User: The target is COX assembly mitochondrial protein from Streptophyta: MDLGRAREEILRKKEEEALRSKMKARALKECKTTLTAFAECARGRTISVVWACKAQSREMNECLHQYTNDEVFEQQKQDYMNQRRAQNESE

The starting nanobody, numbered sequentially, is: QVQLQESGGGLVQAGGSLRLSCAASGNTYFLISMGWYRQAPGKEREFVAAINTDGNTYYADSVKGRFTISRDNAKNTVYLQMNSLKPEDTAVYYCASNFGEYWGQGTQVTVSS

Backbone model:
């Protein structure tokens, strides 16, 4: 019966913004190595960064995509809503 | 599905300043970084500056100390303040998101001597 979900809590805009910020912060933390590699490659190059740092850019973006996608956000949202639901029931 | 729109380019004399803006729209939920690249006629595109959502900034050595990148998270907009401009800074400046996954159309900056 899907209508138990009709009482599903609507995620507030402020809560959604916080979850998205947390997802991005995790991505930056988990991908620090590839971000640093790209930054070092790009910092000293005034010509041909698209060529010279292409591999570093690809590796960095592949890492970031692992942590910033719809599946990750949806799981994070479900975890948050479950915790909030459990909190409300204990009150 | 991210659209990037640059503005603020133009003609300026050497030693002058310009401020570029780039607004992101569309599916901006996964934007982690925004920044600027530039391409002079007959040259390849080079990195200029980027800023992450955590506030960390990155600059090419050629612009460090003269250019400042900043962002307005609420507007998904980044700014490039370009000071002490030189003729060598003449280029089309491209806004890019996530280190080059999405690109704007570019805005021309011309620095005359």
């Amino acid at each position: 019966m899907d209508l138990g979900r009709a009482r599903e809590e609507i995620l507030r805009k402020k809560e959604e913004e916080a979850l998205r910020s947390k997802m991005k912060a995790r991505a930056l933390k988990e991908c620090k190595t590839t971000l640093t590699a790209f930054a070092e490659c790009a910092r000293g190059r005034t010509i041909s960064v698209v060529w010279a740092c292409k591999a570093q850019s690809r590796e960095m973006n592949e890492c970031l995509h692992q942590y910033t996608n719809d599946e990750v956000f949806e799981q994070q949202k479900q975890d948050y809503m479950n915790q909030r639901r459990a909190q409300n029931e204990s009150e | 599905q991210v659209q990037l729109q640059e503005s603020g380019g133009g003609l300026v004399q050497a030693g002058g300043s310009l401020r570029l803006s780039c607004a992101a729209s569309g599916n901006t939920y996964f934007l982690i970084s925004m920044g600027w690249y530039r391409q002079a006629p007959g040259k390849e595109r080079e990195f200029v500056a980027a800023i992450n959502t955590d506030g960390n900034t990155y600059y090419a050595d050629s612009v460090k100390g003269r250019f400042t990148i900043s962002r307005d998270n609420a507007k998904n907009t980044v700014y490039l303040q370009m000071n002490s401009l030189k003729p060598e800074d003449t280029a089309v400046y491209y806004c890019a998101s996530n280190f080059g996954e999405y690109w704007g159309q570019g805005t021309q900056v011309t620095v005359s001597s």

Reply: All structures and binding effects here are model predictions, so experiments might show something different.

User: Binder L31 in CDR1 makes a backbone hydrogen bond with target K24, and Y59 in CDR2 grazes target R43. Does binding get better or worse with L31R/Y59M?

Reply: Much worse, most likely. The model cannot place this variant reliably, so the start remains the working design. Arginine beside K24 might be repelled, but neither mutation is tested alone.

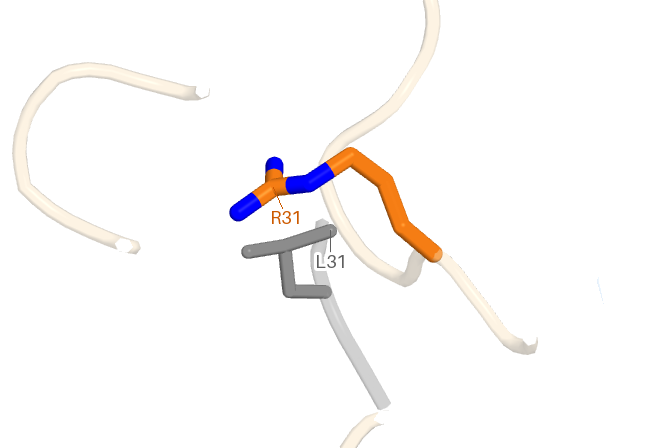
L31R, with no target residue near enough to draw; close-ups show old side chains gray, new ones orange and target residues blue. Only one of the repeated predictions is pictured each time, with dashes for its possible hydrogen bonds; the text follows the consensus of the predictions, so the two can differ.

User: Y29 in CDR1 rests against target R20. Is Y29R a help, a hindrance or neither?

Reply: A predicted help, and it enters the working design. R29 still touches R20, adding a salt bridge to target D70 and a backbone hydrogen bond with K24. Binder E101 loses its packing on target H65. The salt bridge probably outweighs having two positive charges close together.

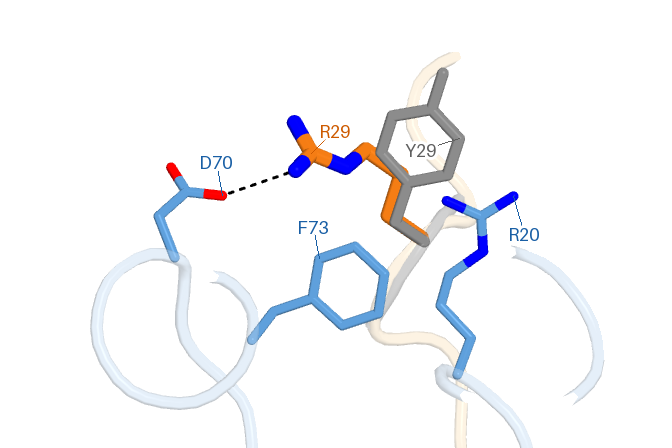
Y29R with target R20, D70 and F73.

User: F30 in CDR1 contacts target M23, T68, N69 and D70. In CDR3, N98 brushes target N61, while E101 touches N61 and hydrogen-bonds to H65. Is F30W/N98Q/E101L a stronger binder than the working design?

Reply: Yes, it is predicted to be stronger, and all three carry forward. W30 extends its packing to target R20 and F73 and hydrogen-bonds to D70. Q98 makes a backbone hydrogen bond with N61, while L101 has no lasting contact. Tryptophan's broad ring and NH group plausibly suit this partly polar patch, though its contribution is not isolated.

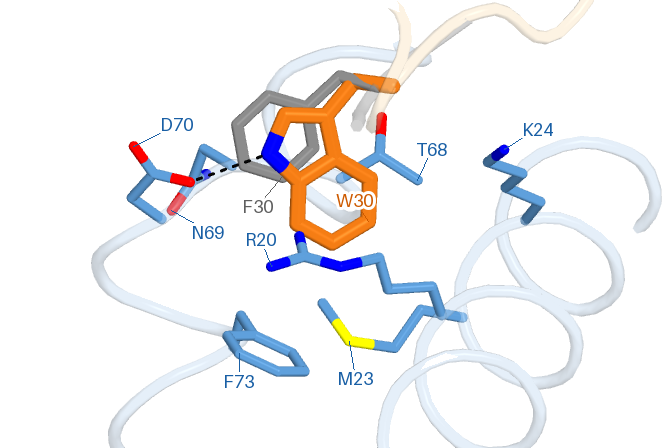
F30W with target R20, M23, K24, T68, N69, D70 and F73.

User: Binder R29 and W30 both engage target D70, and F99 in CDR3 lies against target L35, F38 and M60. What is the verdict on R29Y/W30S/F99N: tighter, looser or the same?

Reply: Far looser in the prediction, with no dependable binding position. Giving up the salt bridge and two large rings together may remove too much of the interface.

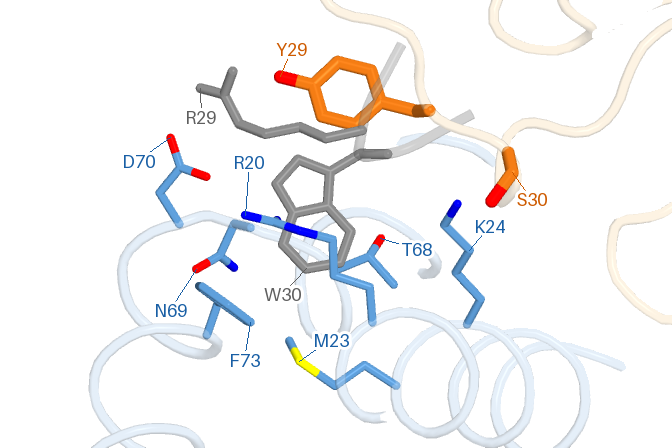
R29Y and W30S overlaid on the earlier pose, with target R20, M23, K24, T68, N69, D70 and F73.

User: Y58 in CDR2 sits on target A39. Which word fits Y58W, stronger or weaker?

Reply: Weaker, by the model, so tyrosine stays. W58 reaches target L35 as well as A39, and binder E44 gains a hydrogen bond to the backbone of target S48. These added contacts do not explain the decline.

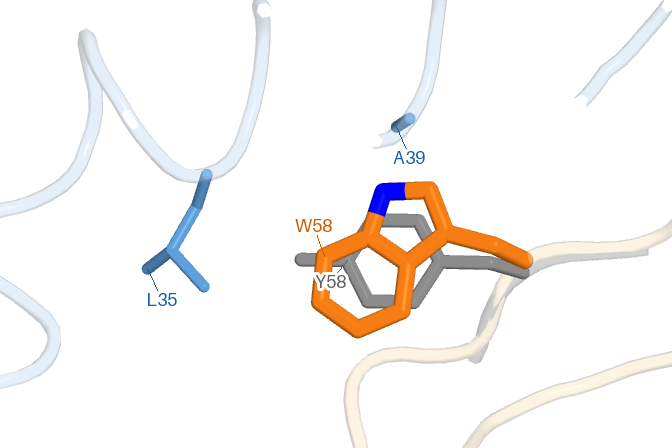
Y58W with target L35 and A39.

User: Binder R29 pairs with target D70 and touches R20 and K24. Does R29S improve recognition of the target?

Reply: No, predicted recognition worsens. S29 keeps the R20 contact and the backbone bond with K24 but loses the salt bridge. That suggests arginine's advantage lies in pairing with D70.

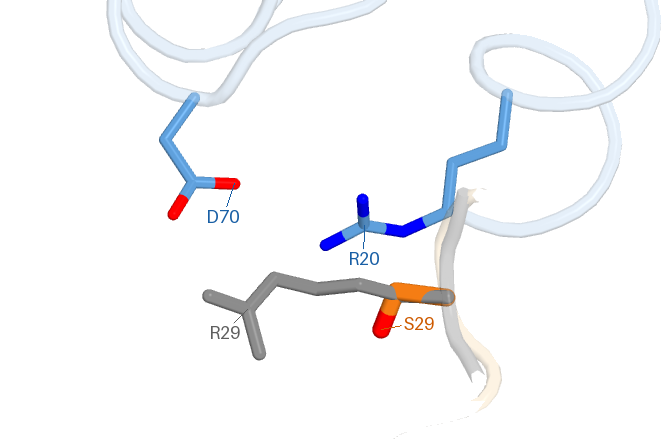
R29S with target R20 and D70.

User: Binder Q98 has a backbone hydrogen bond with target N61. Is binding better or worse with Q98L?

Reply: Worse, most likely. L98 packs against target F38 and M60, and the N61 bond disappears. Binder W30 gains contact with target K24, but F99 loses target L35. Leucine may be intruding on the patch F99 already occupies.

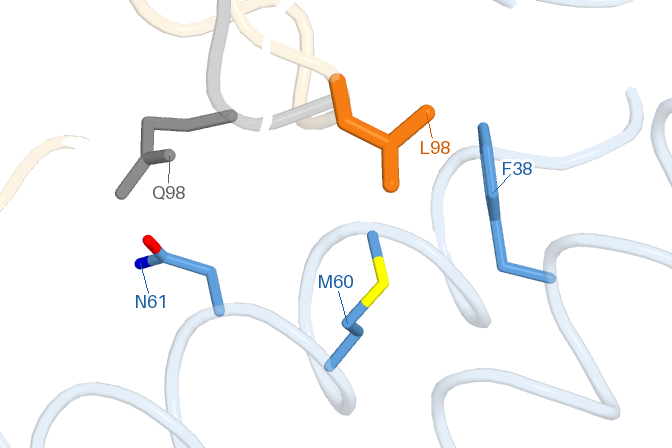
Q98L with target F38, M60 and N61.

User: Binder R29 pairs with target D70, I32 in CDR1 nestles among target K24, L28, L64 and T68, and D54 in CDR2 touches L28. Does R29Y/I32W/D54V help or hinder?

Reply: It is predicted to hinder greatly, and no trustworthy complex emerges. Besides the loss of arginine's charge, tryptophan may fit isoleucine's site poorly.

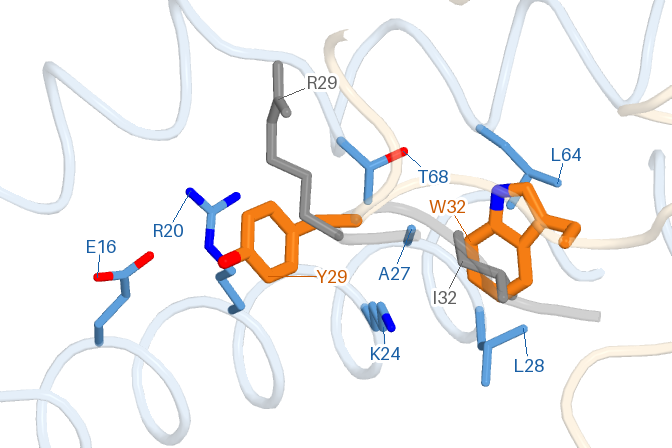
I32W and R29Y with target E16, R20, K24, A27, L28, L64 and T68.

User: Binder F99 covers target L35, F38 and M60, with a backbone hydrogen bond to S57. Is F99Y a stronger binder?

Reply: No, it is predicted to be about equivalent, and F99 stays. Tyrosine makes the same contacts, so the ring seems to do the work while the hydroxyl adds little.

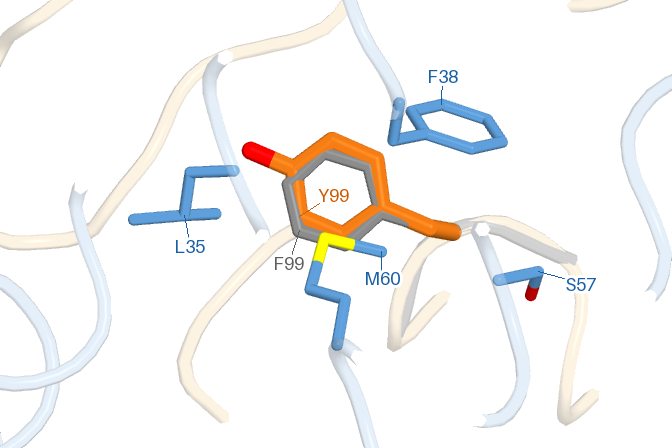
F99Y with target L35, F38, S57 and M60.

User: With binder R29 on target D70, and I32 and D54 both against target L28, is R29G/I32L/D54Y tighter, looser or the same?

Reply: Much looser, the model suggests, as it finds no convincing placement. Glycine cannot form the salt bridge and may make CDR1 floppier, though the other mutations could also contribute.

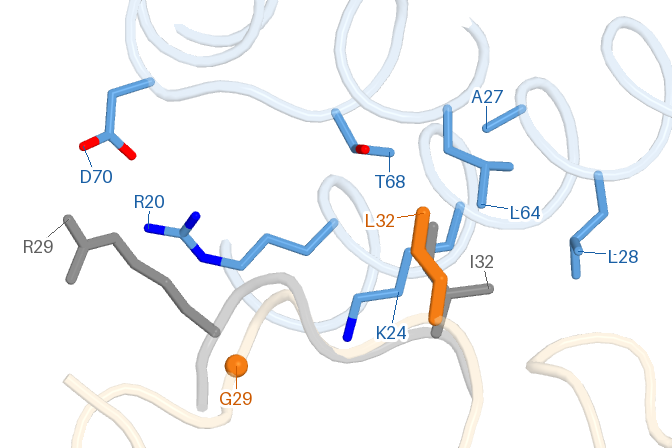
I32L and R29G overlaid on the earlier pose, with target R20, K24, A27, L28, L64, T68 and D70.

User: Binder L31 bonds with target K24, while I32 and D54 meet target L28. Is L31V/I32V/D54P stronger or weaker?

Reply: Far weaker by prediction, without a reliable pose even though R29 and W30 remain. Shorter CDR1 side chains might loosen the packing, or proline might distort CDR2.

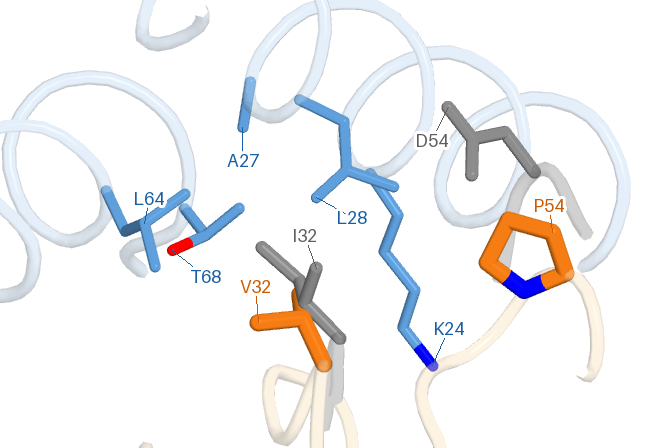
I32V and D54P with target K24, A27, L28, L64 and T68.

User: In CDR2, N52 contacts target L28 and Y59 only skims target R43. Does N52D/Y59F improve recognition?

Reply: Yes, predicted recognition improves, and both join the working design. D52 and F59 keep the same contacts. Elsewhere, binder F99 gains target L64 and framework F47 loses target V49. The binder may settle slightly differently, but the contacts give no clear cause.

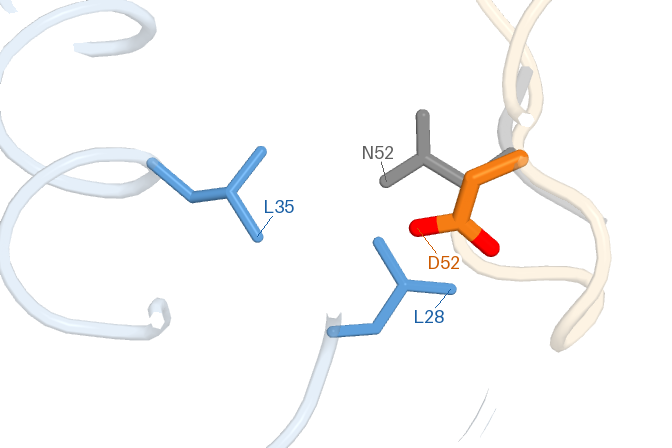
N52D with target L28 and L35.

User: Binder R29 pairs with target D70, T53 in CDR2 grazes target K24 and L28, and F99 covers target L35, F38, M60 and L64. Is binding better or worse with R29V/T53D/F99I?

Reply: Much worse, most likely, with the placement left uncertain. Valine cannot pair with D70, and isoleucine may cover the hydrophobic patch less well than a flat ring. The part played by T53D is unknown.

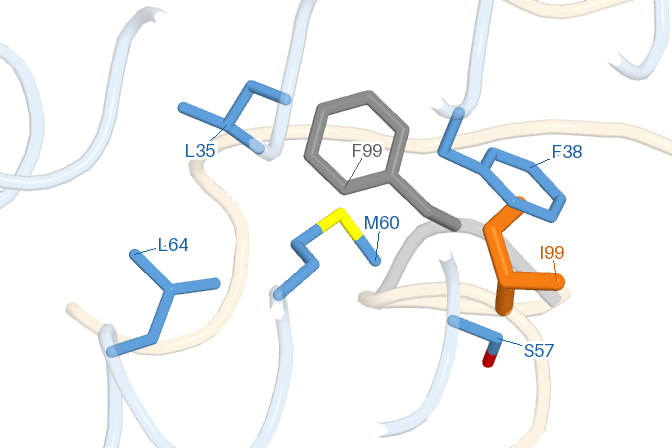
F99I with target L35, F38, S57, M60 and L64.

User: Binder R29 and W30 share target R20 and D70, and W30 also reaches M23, T68, N69 and F73. Is R29F/W30V a help or a hindrance?

Reply: A large predicted hindrance, leaving no credible pose. Neither new side chain can bond with D70, and valine probably spans little of the surface tryptophan covers.

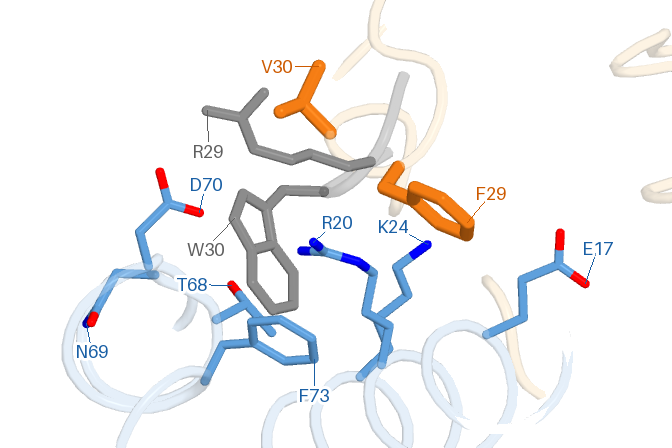
W30V and R29F overlaid on the earlier pose, with target E17, R20, K24, T68, N69, D70 and F73.

User: Binder D52 and D54 touch target L28, and L101 now brushes target N61. Is D52S/D54V/L101A a stronger binder?

Reply: No, it is modelled as weaker. S52 and V54 keep L28, V54 adds target A25, and A101 makes no stable contact. The aspartates may complement the positive charge around target K24, but no salt bridge supports that idea.

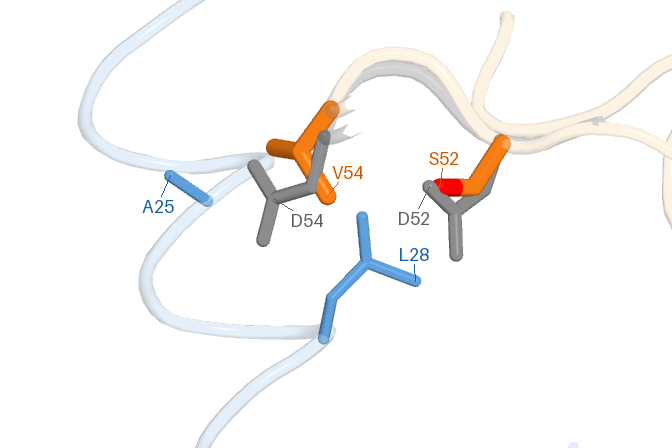
D54V and D52S with target A25 and L28.

User: Binder W30 hydrogen-bonds to target D70 and L31 to target K24, while Q98 now only grazes target N61. Is W30F/L31I/Q98N tighter, looser or the same?

Reply: Far looser in the model, which cannot settle on a pose. F30 and N98 both occur in earlier designs that do dock, casting suspicion on isoleucine's branching near the backbone at 31, though the combination could be responsible.

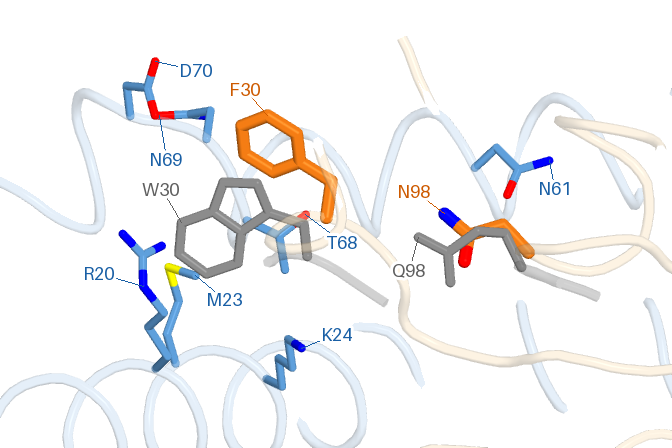
W30F and Q98N with target R20, M23, K24, N61, T68, N69 and D70.

User: Binder R29 pairs with target D70, and I32 lies against target K24, L28 and L64. Is R29K/I32D stronger or weaker?

Reply: Much weaker, as predicted, with no well-defined complex. Lysine keeps the positive charge, so burying aspartate against leucines is the likelier problem, but that is an inference.

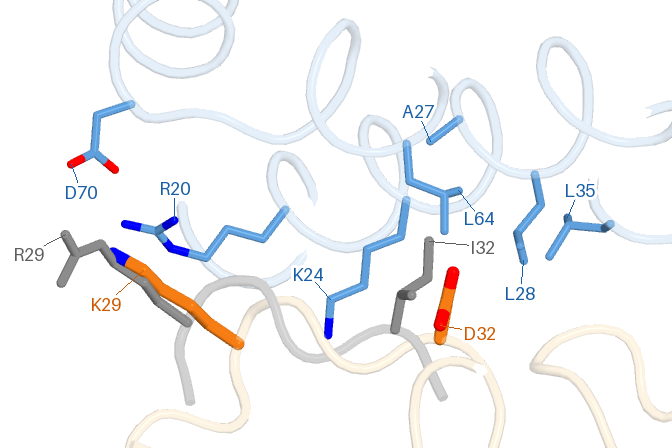
R29K and I32D with target R20, K24, A27, L28, L35, L64 and D70.

User: Which design is best overall, and what does this target want?

Reply: The best carries Y29R/F30W/N52D/Y59F/N98Q/E101L. Its predicted binding is far better than the start's, with moderate confidence in the interface. Its sequence is: QVQLQESGGGLVQAGGSLRLSCAASGNTRWLISMGWYRQAPGKEREFVAAIDTDGNTYFADSVKGRFTISRDNAKNTVYLQMNSLKPEDTAVYYCASQFGLYWGQGTQVTVSS

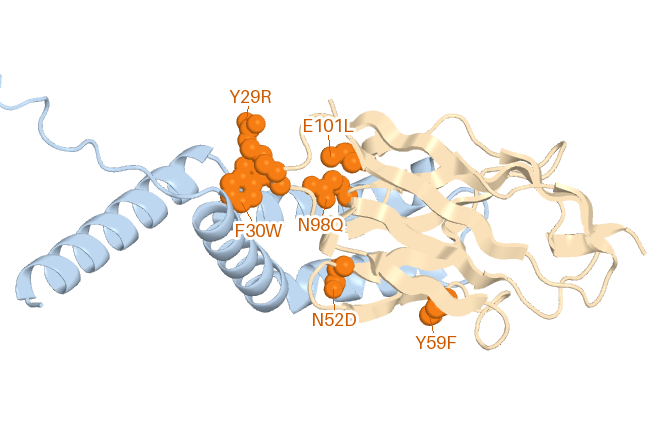
The final complex, with the target pale blue, the binder pale orange and side chains that differ from the start as orange spheres.

The predictions favor arginine at binder position 29, paired with target D70, and an aromatic ring at 99, phenylalanine or tyrosine, over target L35, F38 and M60. They also favor W30 between target M23 and F73, L31 beside K24, hydrophobic I32 against L28 and L64, and aspartates at 52 and 54, although these are only tested in combinations. Framework contacts complete the interface, including binder D61's salt bridge with target R43.

The predictions argue against losing the charge at 29 or shrinking 30, and every variant altering 31 or 32 fares much worse. They also disfavor tryptophan at 58 and leucine at 98, where added hydrophobic contact comes with weaker computed binding.